Researcher: The target is a phosphohydrolase from Tepidibacillus, possibly just one domain of it: MIEKAVAELKQYFILDEKRVAYGLKVLQHAEEIAEQEQIQDEKMKQVIALTSLFSHIGIQEAEKKYRSTGGKYQELEGPPIAKEILERSGVEQDVIDRTLYIIGHQYTFNKIDGIDFQIIWEAKLLVNLEEKNLYHDPQHYPDMDRIFSTQAGKEKLKKLFNIN

The starting binder is a nanobody, numbered sequentially along its chain: QVKLEESGGGLVQAGGSLRLSCAASGRTDSILNVGWFRQTPGKERELVAAIYYDSDMTHYADSVKGRFTISRDNAKSTVYLQMNSLKPEDTAVYYCAAAATRVEGLYWGPGTQVTVSS

The predicted pose of the binder on its target:
């Protein structure tokens, strides 16, 4: 399932390695957090993996239509694209529905409604901190620590900021 | 893994044509799509054209639509870029690139220079 989803991502983001790499980085963090939080529900694991990979699937359409990659435009454009890909890939509808809900609200903090969504939120924040090199400034740590609620996510955040 | 090797670059007068070739070798059955990028000094690489390996669907940058045609010879594992009506602004190093299964990033060829004189 993951290999097929990655191939679909590569075909959609035709030769755009940066966009594919983002999804893979989110996936790595999200699966590590899910494992340490002992997530065992197979459908929830599928939601976490697919949402991670496709979290930025709307970014090119957002830029094209609105001249912006801003979060609300990605929330608008991502779900229809992911729906088309996931439906033709044979993913079960309840997994699709949950994945699309998270993608469509992924920048809207007050819509986090479950551990699967929280894991995606934390994984995306870790990637953003890494890419923007914000972990070198320890004054960011207290604000980020308040956003993380999983034990595994908090440990990854401490490690990133080099805090024992 | 996959190796890519470009050929067909060179010097041409404005209005002329060139055909670039990208020969793939190695695990070519893993290739998902292949494309051509170009780069001028001081600028980022720009996707010019791409072709899907399973369907032969194509994609073109607006700046080359109607002038450039990408095509594939599956038997030779080769992708072509036919460049017609060349302009001085098409002058660049052209790189072939491929996305493949199970590999992060792209495979890149070493590049071939195309120079269009006015």
């Amino acid at each position: 399932m993951i290999e097929k989803a990655v191939a679909e991502l590569k075909q959609y983001f035709i030769l755009d390695e940066k966009r594919v790499a983002y999804g893979l980085k989110v996936l790595q963090h999200a699966e590590e957090i899910a494992e340490q939080e002992q997530i065992q529900d197979e459908k929830m694991k599928q939601v976490i993996a697919l949402t991670s990979l496709f979290s930025h699937i709307g970014i090119q359409e957002a830029e094209k239509k609105y001249r912006s990659t801003g979060g609300k435009y990605q929330e608008l454009e991502g779900p229809p694209i992911a729906k088309e890909i996931l439906e033709r890939s044979g993913v079960e509808q309840d997994v699709i529905d949950r994945t699309l809900y998270i993608i469509g609200h992924q920048y809207t903090f007050n819509k986090i409604d479950g551990i699967d969504f929280q894991i995606i939120w934390e994984a995306k924040l870790l990637v953003n901190l890494e890419e923007k090199n914000l972990y070198h400034d320890p004054q960011h740590y207290p604000d980020m620590d308040r956003i993380f609620s999983t034990q595994a996510g908090k440990e990854k955040l401490k490690k990133l900021f080099n805090i024992n | 893994q996959v190796k890519l090797e470009e050929s067909g670059g060179g010097l041409v007068q404005a209005g002329g044509s060139l055909r670039l070739s990208c020969a793939a070798s190695g695990r070519t059955d893993s290739i998902l799509n292949v494309g051509w990028f170009r780069q001028t000094p001081g600028k980022e690489r720009e996707l010019v054209a791409a072709i899907y390996y399973d369907s032969d669907m194509t994609h073109y940058a607006d700046s080359v639509k109607g002038r450039f045609t990408i095509s594939r010879d599956n038997a030779k594992s080769t992708v072509y870029l036919q460049m017609n009506s060349l302009k001085p602004e098409d002058t660049a190093v052209y790189y072939c690139a491929a996305a493949a299964t199970r590999v992060e990033g792209l495979y890149w060829g070493p590049g071939t220079q195309v120079t269009v004189s006015s």

How does it sit?

Modeller: Every structure and outcome here is a model's prediction, not an experimental measurement. The nanobody covers the target helix bearing E3, A7, K10 and Q11, the loop from F13 to D16, and the start of the next helix. Binder N33, F37, A50, Y52 and L106 gather around the loop's hydrophobic I14 and L15. The CDR3 backbone hydrogen-bonds to target K10, and CDR2 to target Q11.

Researcher: The first trial is R to Y at position 102, in CDR3. What happens?

Modeller: The arginine rests against target E3 and forms a salt bridge with it. The modelled interface is essentially unchanged, so the starting design remains the incumbent. Tyrosine still lies against E3, and binder N33 gains a hydrogen bond to target Q11, which may offset the lost charge pair.

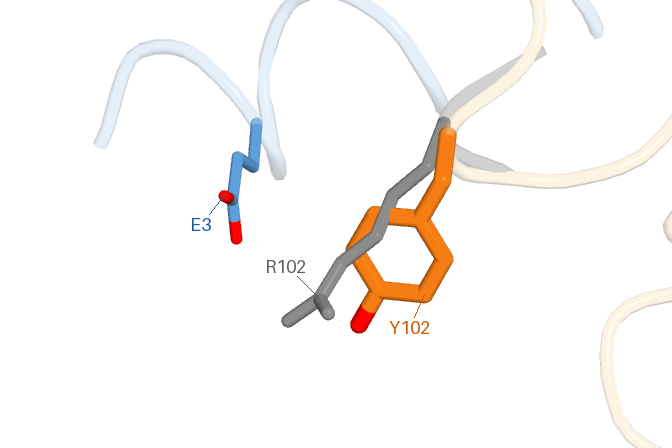
R to Y at position 102 beside target E3, with the old side chain gray, the new one orange and the target blue. Throughout, dashed lines are the polar contacts of just the one model drawn; the text follows the consensus of the predictions, so the two can differ.

Researcher: And A to G at position 99?

Modeller: This CDR3 alanine only grazes target L15. The replacement is computed to be highly unfavorable, leaving no reliable pose. Losing the methyl group may open a gap or loosen the base of the loop.

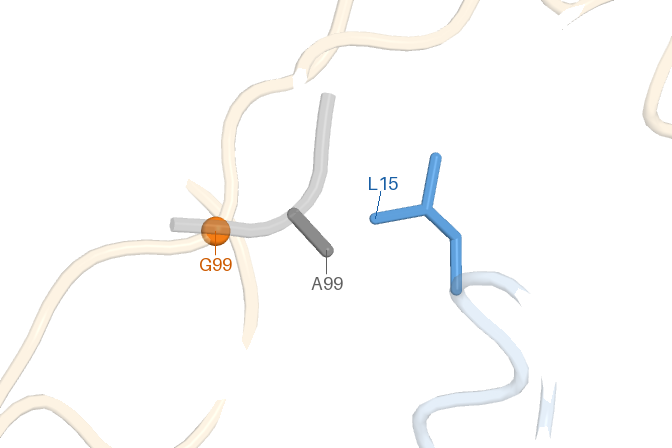
A to G at position 99, near target L15.

Researcher: What about L to Y at position 32, in CDR1?

Modeller: The leucine lies against target A7 and K10. With tyrosine the design is far less likely to bind, by the model, and has no dependable placement. The ring may be too bulky against the helix.

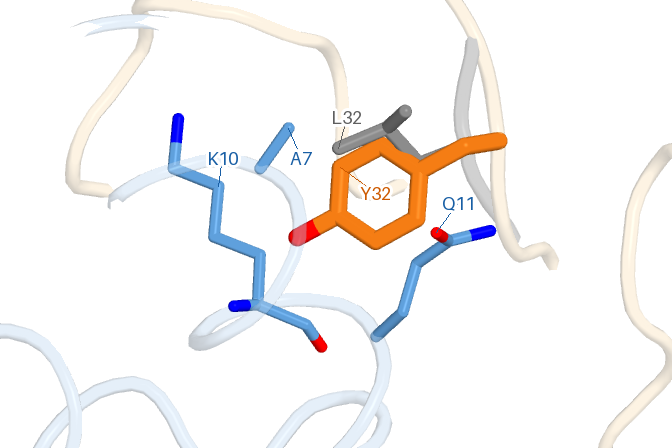
L to Y at position 32, overlaid on the earlier pose, with target A7, K10 and Q11.

Researcher: And L to T at position 32?

Modeller: This alters the same contact with target A7 and K10. The modelled interface deteriorates sharply, and the pose is uncertain. Threonine, short and polar, probably cannot cover the nonpolar surface that leucine reaches.

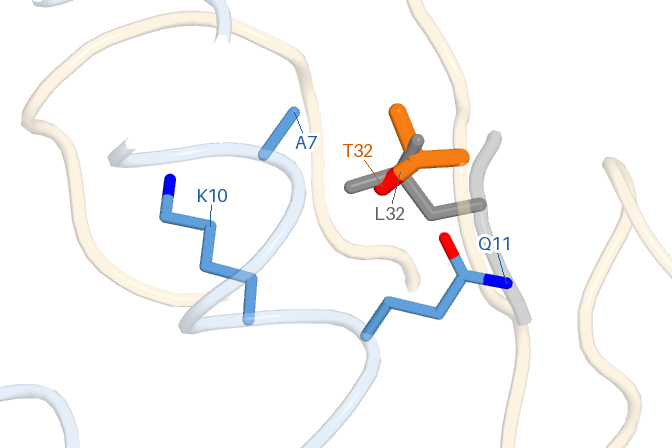
L to T at position 32, with target A7, K10 and Q11.

Researcher: How does G to W at position 35 fare?

Modeller: This CDR1 glycine brushes target L15. Tryptophan is predicted to destabilize the complex severely. No trustworthy pose emerges, but the absence of a side chain here plausibly leaves room for the target loop.

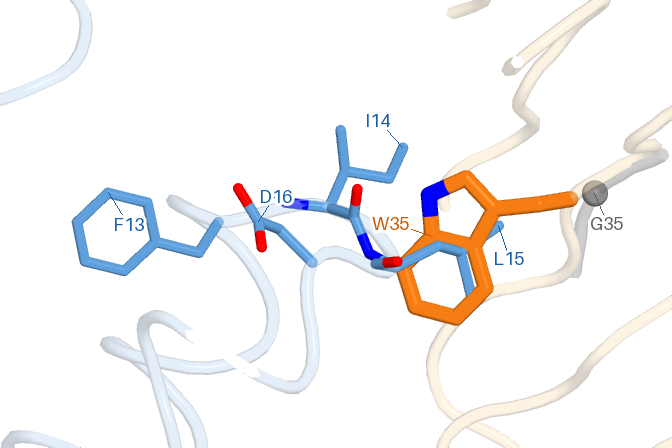
G to W at position 35, overlaid on the earlier pose, with target F13 to D16.

Researcher: What of G to Y at position 105?

Modeller: The glycine, in CDR3, makes marginal contact with target E17. The replacement is computed to be strongly unfavorable, with no clear docking. The ring may crowd the target, or CDR3 may need glycine's backbone freedom.

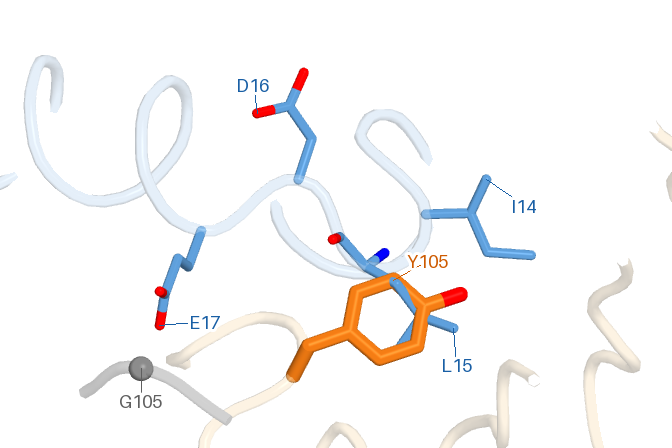
G to Y at position 105, overlaid on the earlier pose, with target I14 to E17.

Researcher: In CDR2, what does Y to P at position 52 do?

Modeller: The tyrosine contacts target Q11 and I14 and hydrogen-bonds to the Q11 backbone. By the model, the variant is about as likely to bind, and the incumbent stays. Proline retains only the I14 contact, suggesting that this position's hold on Q11 is dispensable.

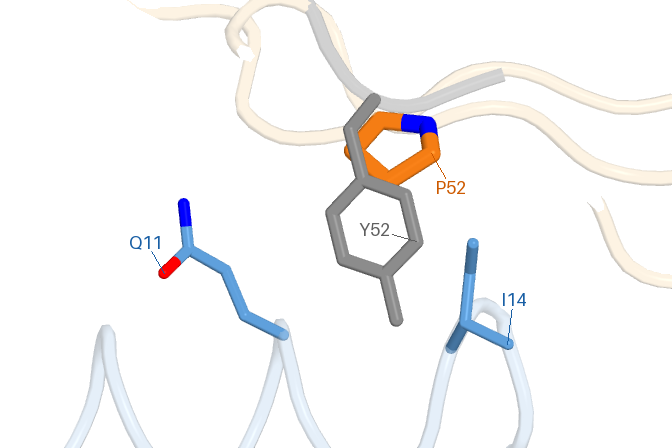
Y to P at position 52, with target Q11 and I14.

Researcher: And N to Y at position 33?

Modeller: This CDR1 asparagine nestles against target I14 and L15. The modelled interface deteriorates greatly, and no pose is convincing. An aromatic ring probably overfills the space.

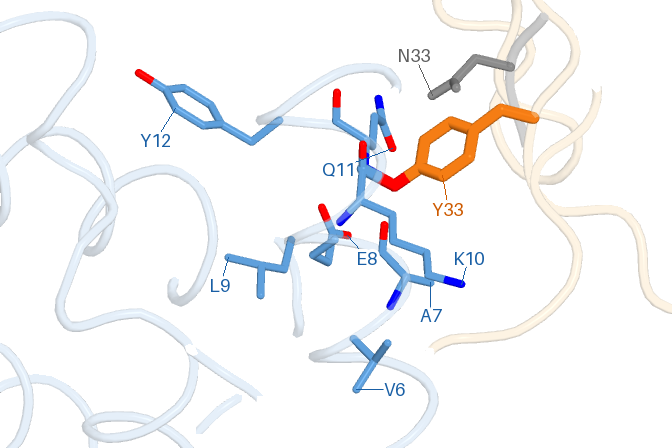
N to Y at position 33, with target V6 to Y12.

Researcher: What follows from V to S at position 103?

Modeller: The valine, in CDR3, hydrogen-bonds through its backbone to target K10. Serine is predicted to stabilize the complex, and this design becomes the incumbent. The backbone bond persists, binder N33 gains a hydrogen bond to target Q11, and binder E104 loses contact with target L24. A small polar residue may suit the lysine's charged tip better. The Q11 bond alone seems insufficient, since it also appears in the first trial.

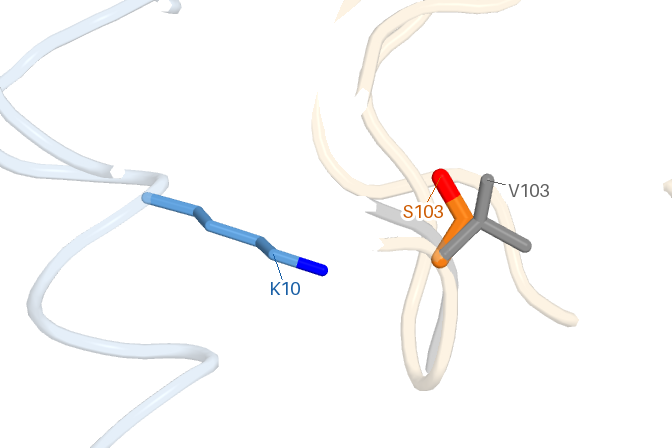
V to S at position 103, beside target K10.

Researcher: On that design, what about T to V at position 101?

Modeller: This CDR3 threonine scarcely reaches target K10. The variant is less likely to bind, by the model, and is not kept. Valine does add contact with target E3 and a backbone hydrogen bond to K10, so the contacts do not explain the decline.

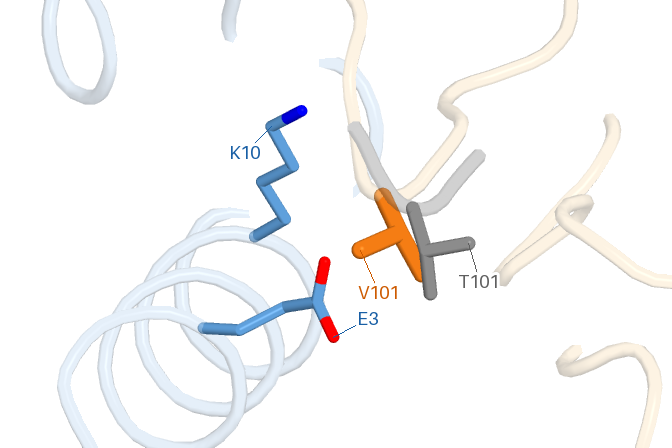
T to V at position 101, with target E3 and K10.

Researcher: And N to D at position 33?

Modeller: The asparagine now hydrogen-bonds to target Q11 and the K10 backbone while touching I14 and L15. Aspartate is computed to be very unfavorable, without a credible pose. Though similar in shape, its side chain cannot donate hydrogen bonds, and burying its charge is probably costly.

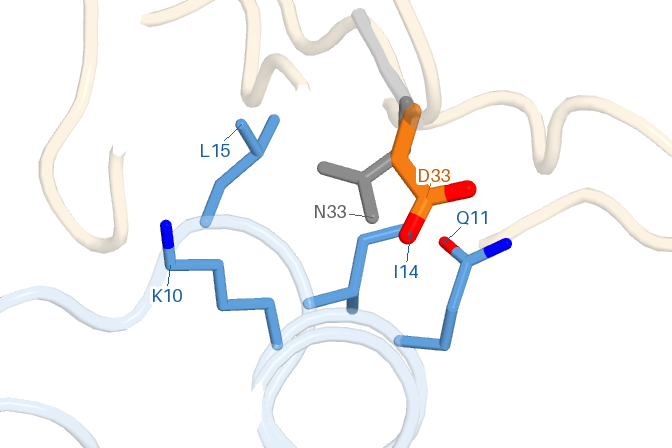
N to D at position 33, overlaid on the earlier pose, with target K10, Q11, I14 and L15.

Researcher: How does L to T at position 32 behave with binder S103 present?

Modeller: Here the leucine touches target Q11 as well as A7 and K10. Threonine is again predicted to destabilize the complex greatly, leaving its arrangement unresolved. The need for leucine's hydrophobic reach seems to persist.

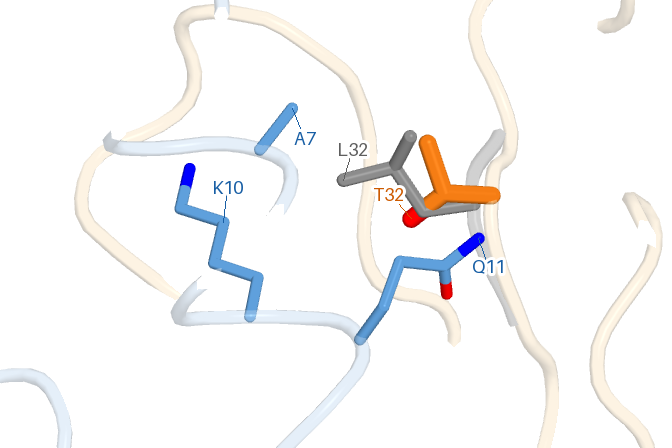
L to T at position 32, overlaid on the earlier pose, with target A7, K10 and Q11.

Researcher: What about N to M at position 33?

Modeller: The asparagine bonds to target K10 and Q11 and sits against I14 and L15. With methionine, binding is much less likely, by the model, and no firm pose results. Taken with tyrosine and aspartate, this suggests that the site needs a compact, neutral hydrogen-bond donor.

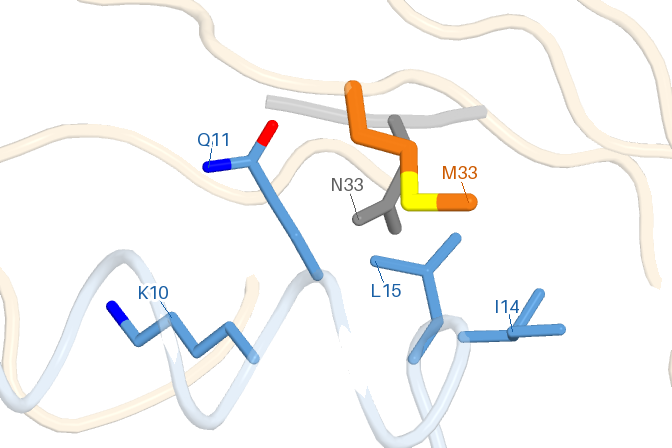
N to M at position 33, with target K10, Q11, I14 and L15.

Researcher: And G to R at position 35?

Modeller: The glycine still just skims target L15. The modelled interface deteriorates drastically, and the binder cannot be placed reliably. Like tryptophan, arginine probably takes up space that the target loop needs.

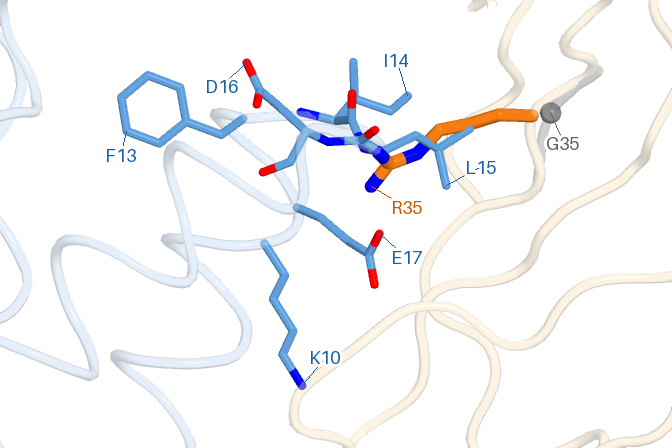
G to R at position 35, overlaid on the earlier pose, with target K10 and F13 to E17.

Researcher: What does A to F at position 99 do?

Modeller: The alanine has only a glancing contact with target L15. The replacement is computed to be favorable and joins S103 in the incumbent. Phenylalanine packs against target K10, I14, L15, D16 and V20. It apparently fills a largely nonpolar hollow that alanine leaves open and glycine would enlarge.

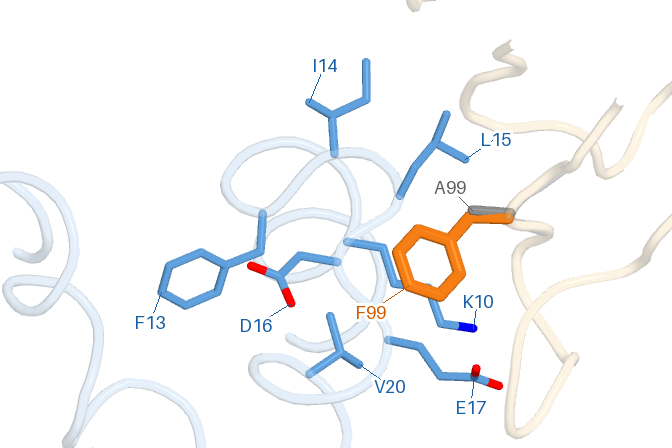
A to F at position 99, with target K10, F13 to E17 and V20.

Researcher: And E to P at position 104?

Modeller: In the incumbent, this glutamate has no lasting contact with the target. Proline is predicted to destabilize the complex severely, with no reliable pose. Its constrained backbone may distort the neighbouring stretch of CDR3 that holds target K10.

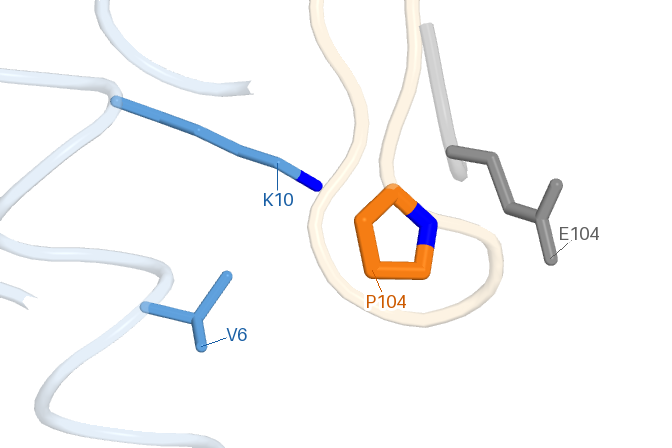
E to P at position 104, overlaid on the earlier pose, with target V6 and K10.

Researcher: What about M to R at position 57?

Modeller: This CDR2 methionine also lacks a consistent target contact. The modelled interface improves, and the replacement is carried forward. Arginine makes no persistent contact either. Binder L32 trades packing against target Q11 for a backbone hydrogen bond to it, while binder Y52 loses its bond to the Q11 backbone. The effect may be indirect, as these shifts do not clearly explain it.

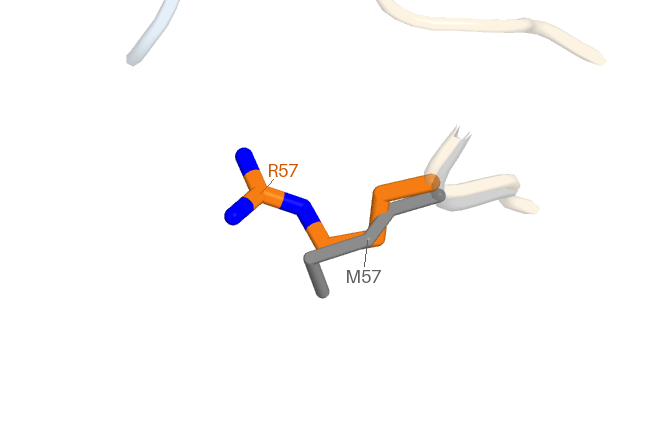
M to R at position 57, with no target residue close enough to draw.

Researcher: Which design is best overall?

Modeller: The one carrying R57, F99 and S103. It has a confidently predicted interface and is far more likely to bind than the starting design, by the model: QVKLEESGGGLVQAGGSLRLSCAASGRTDSILNVGWFRQTPGKERELVAAIYYDSDRTHYADSVKGRFTISRDNAKSTVYLQMNSLKPEDTAVYYCAAFATRSEGLYWGPGTQVTVSS

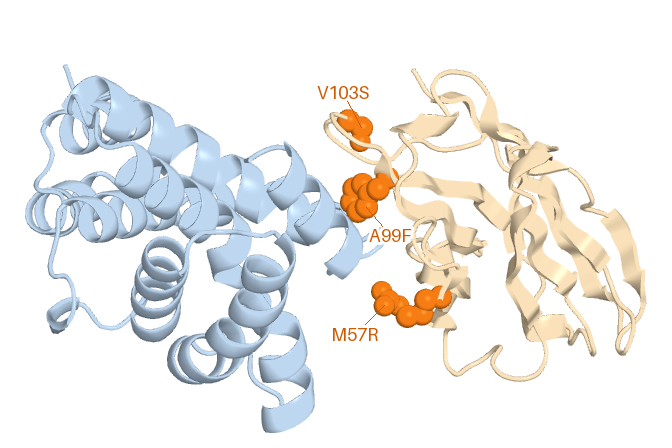
The final complex, with the target pale blue, the binder pale orange and the side chains that differ from the start as orange spheres.

Researcher: What does this target want from a binder?

Modeller: The predictions favor hydrophobic cover for target I14 and L15. Binder F99 reaches both, while F37, L47 and L106 meet L15, and A50 and Y52 meet I14. Along the target helix, they favor a medium-sized aliphatic residue at binder position 32 and a small neutral amide at 33, bonding to target K10 and Q11. Binder D54 also bonds to Q11, while the backbones of binder A100 and S103, along with the serine hydroxyl, hold K10.

Arginine is favored at binder position 57 for unclear reasons, whereas the salt bridge from 102 and the ring at 52 appear replaceable. The predictions argue against bulk at the binder's glycines 35 and 105, tyrosine or threonine at 32, losing the amide at 33, glycine at 99, valine at 101 and proline at 104.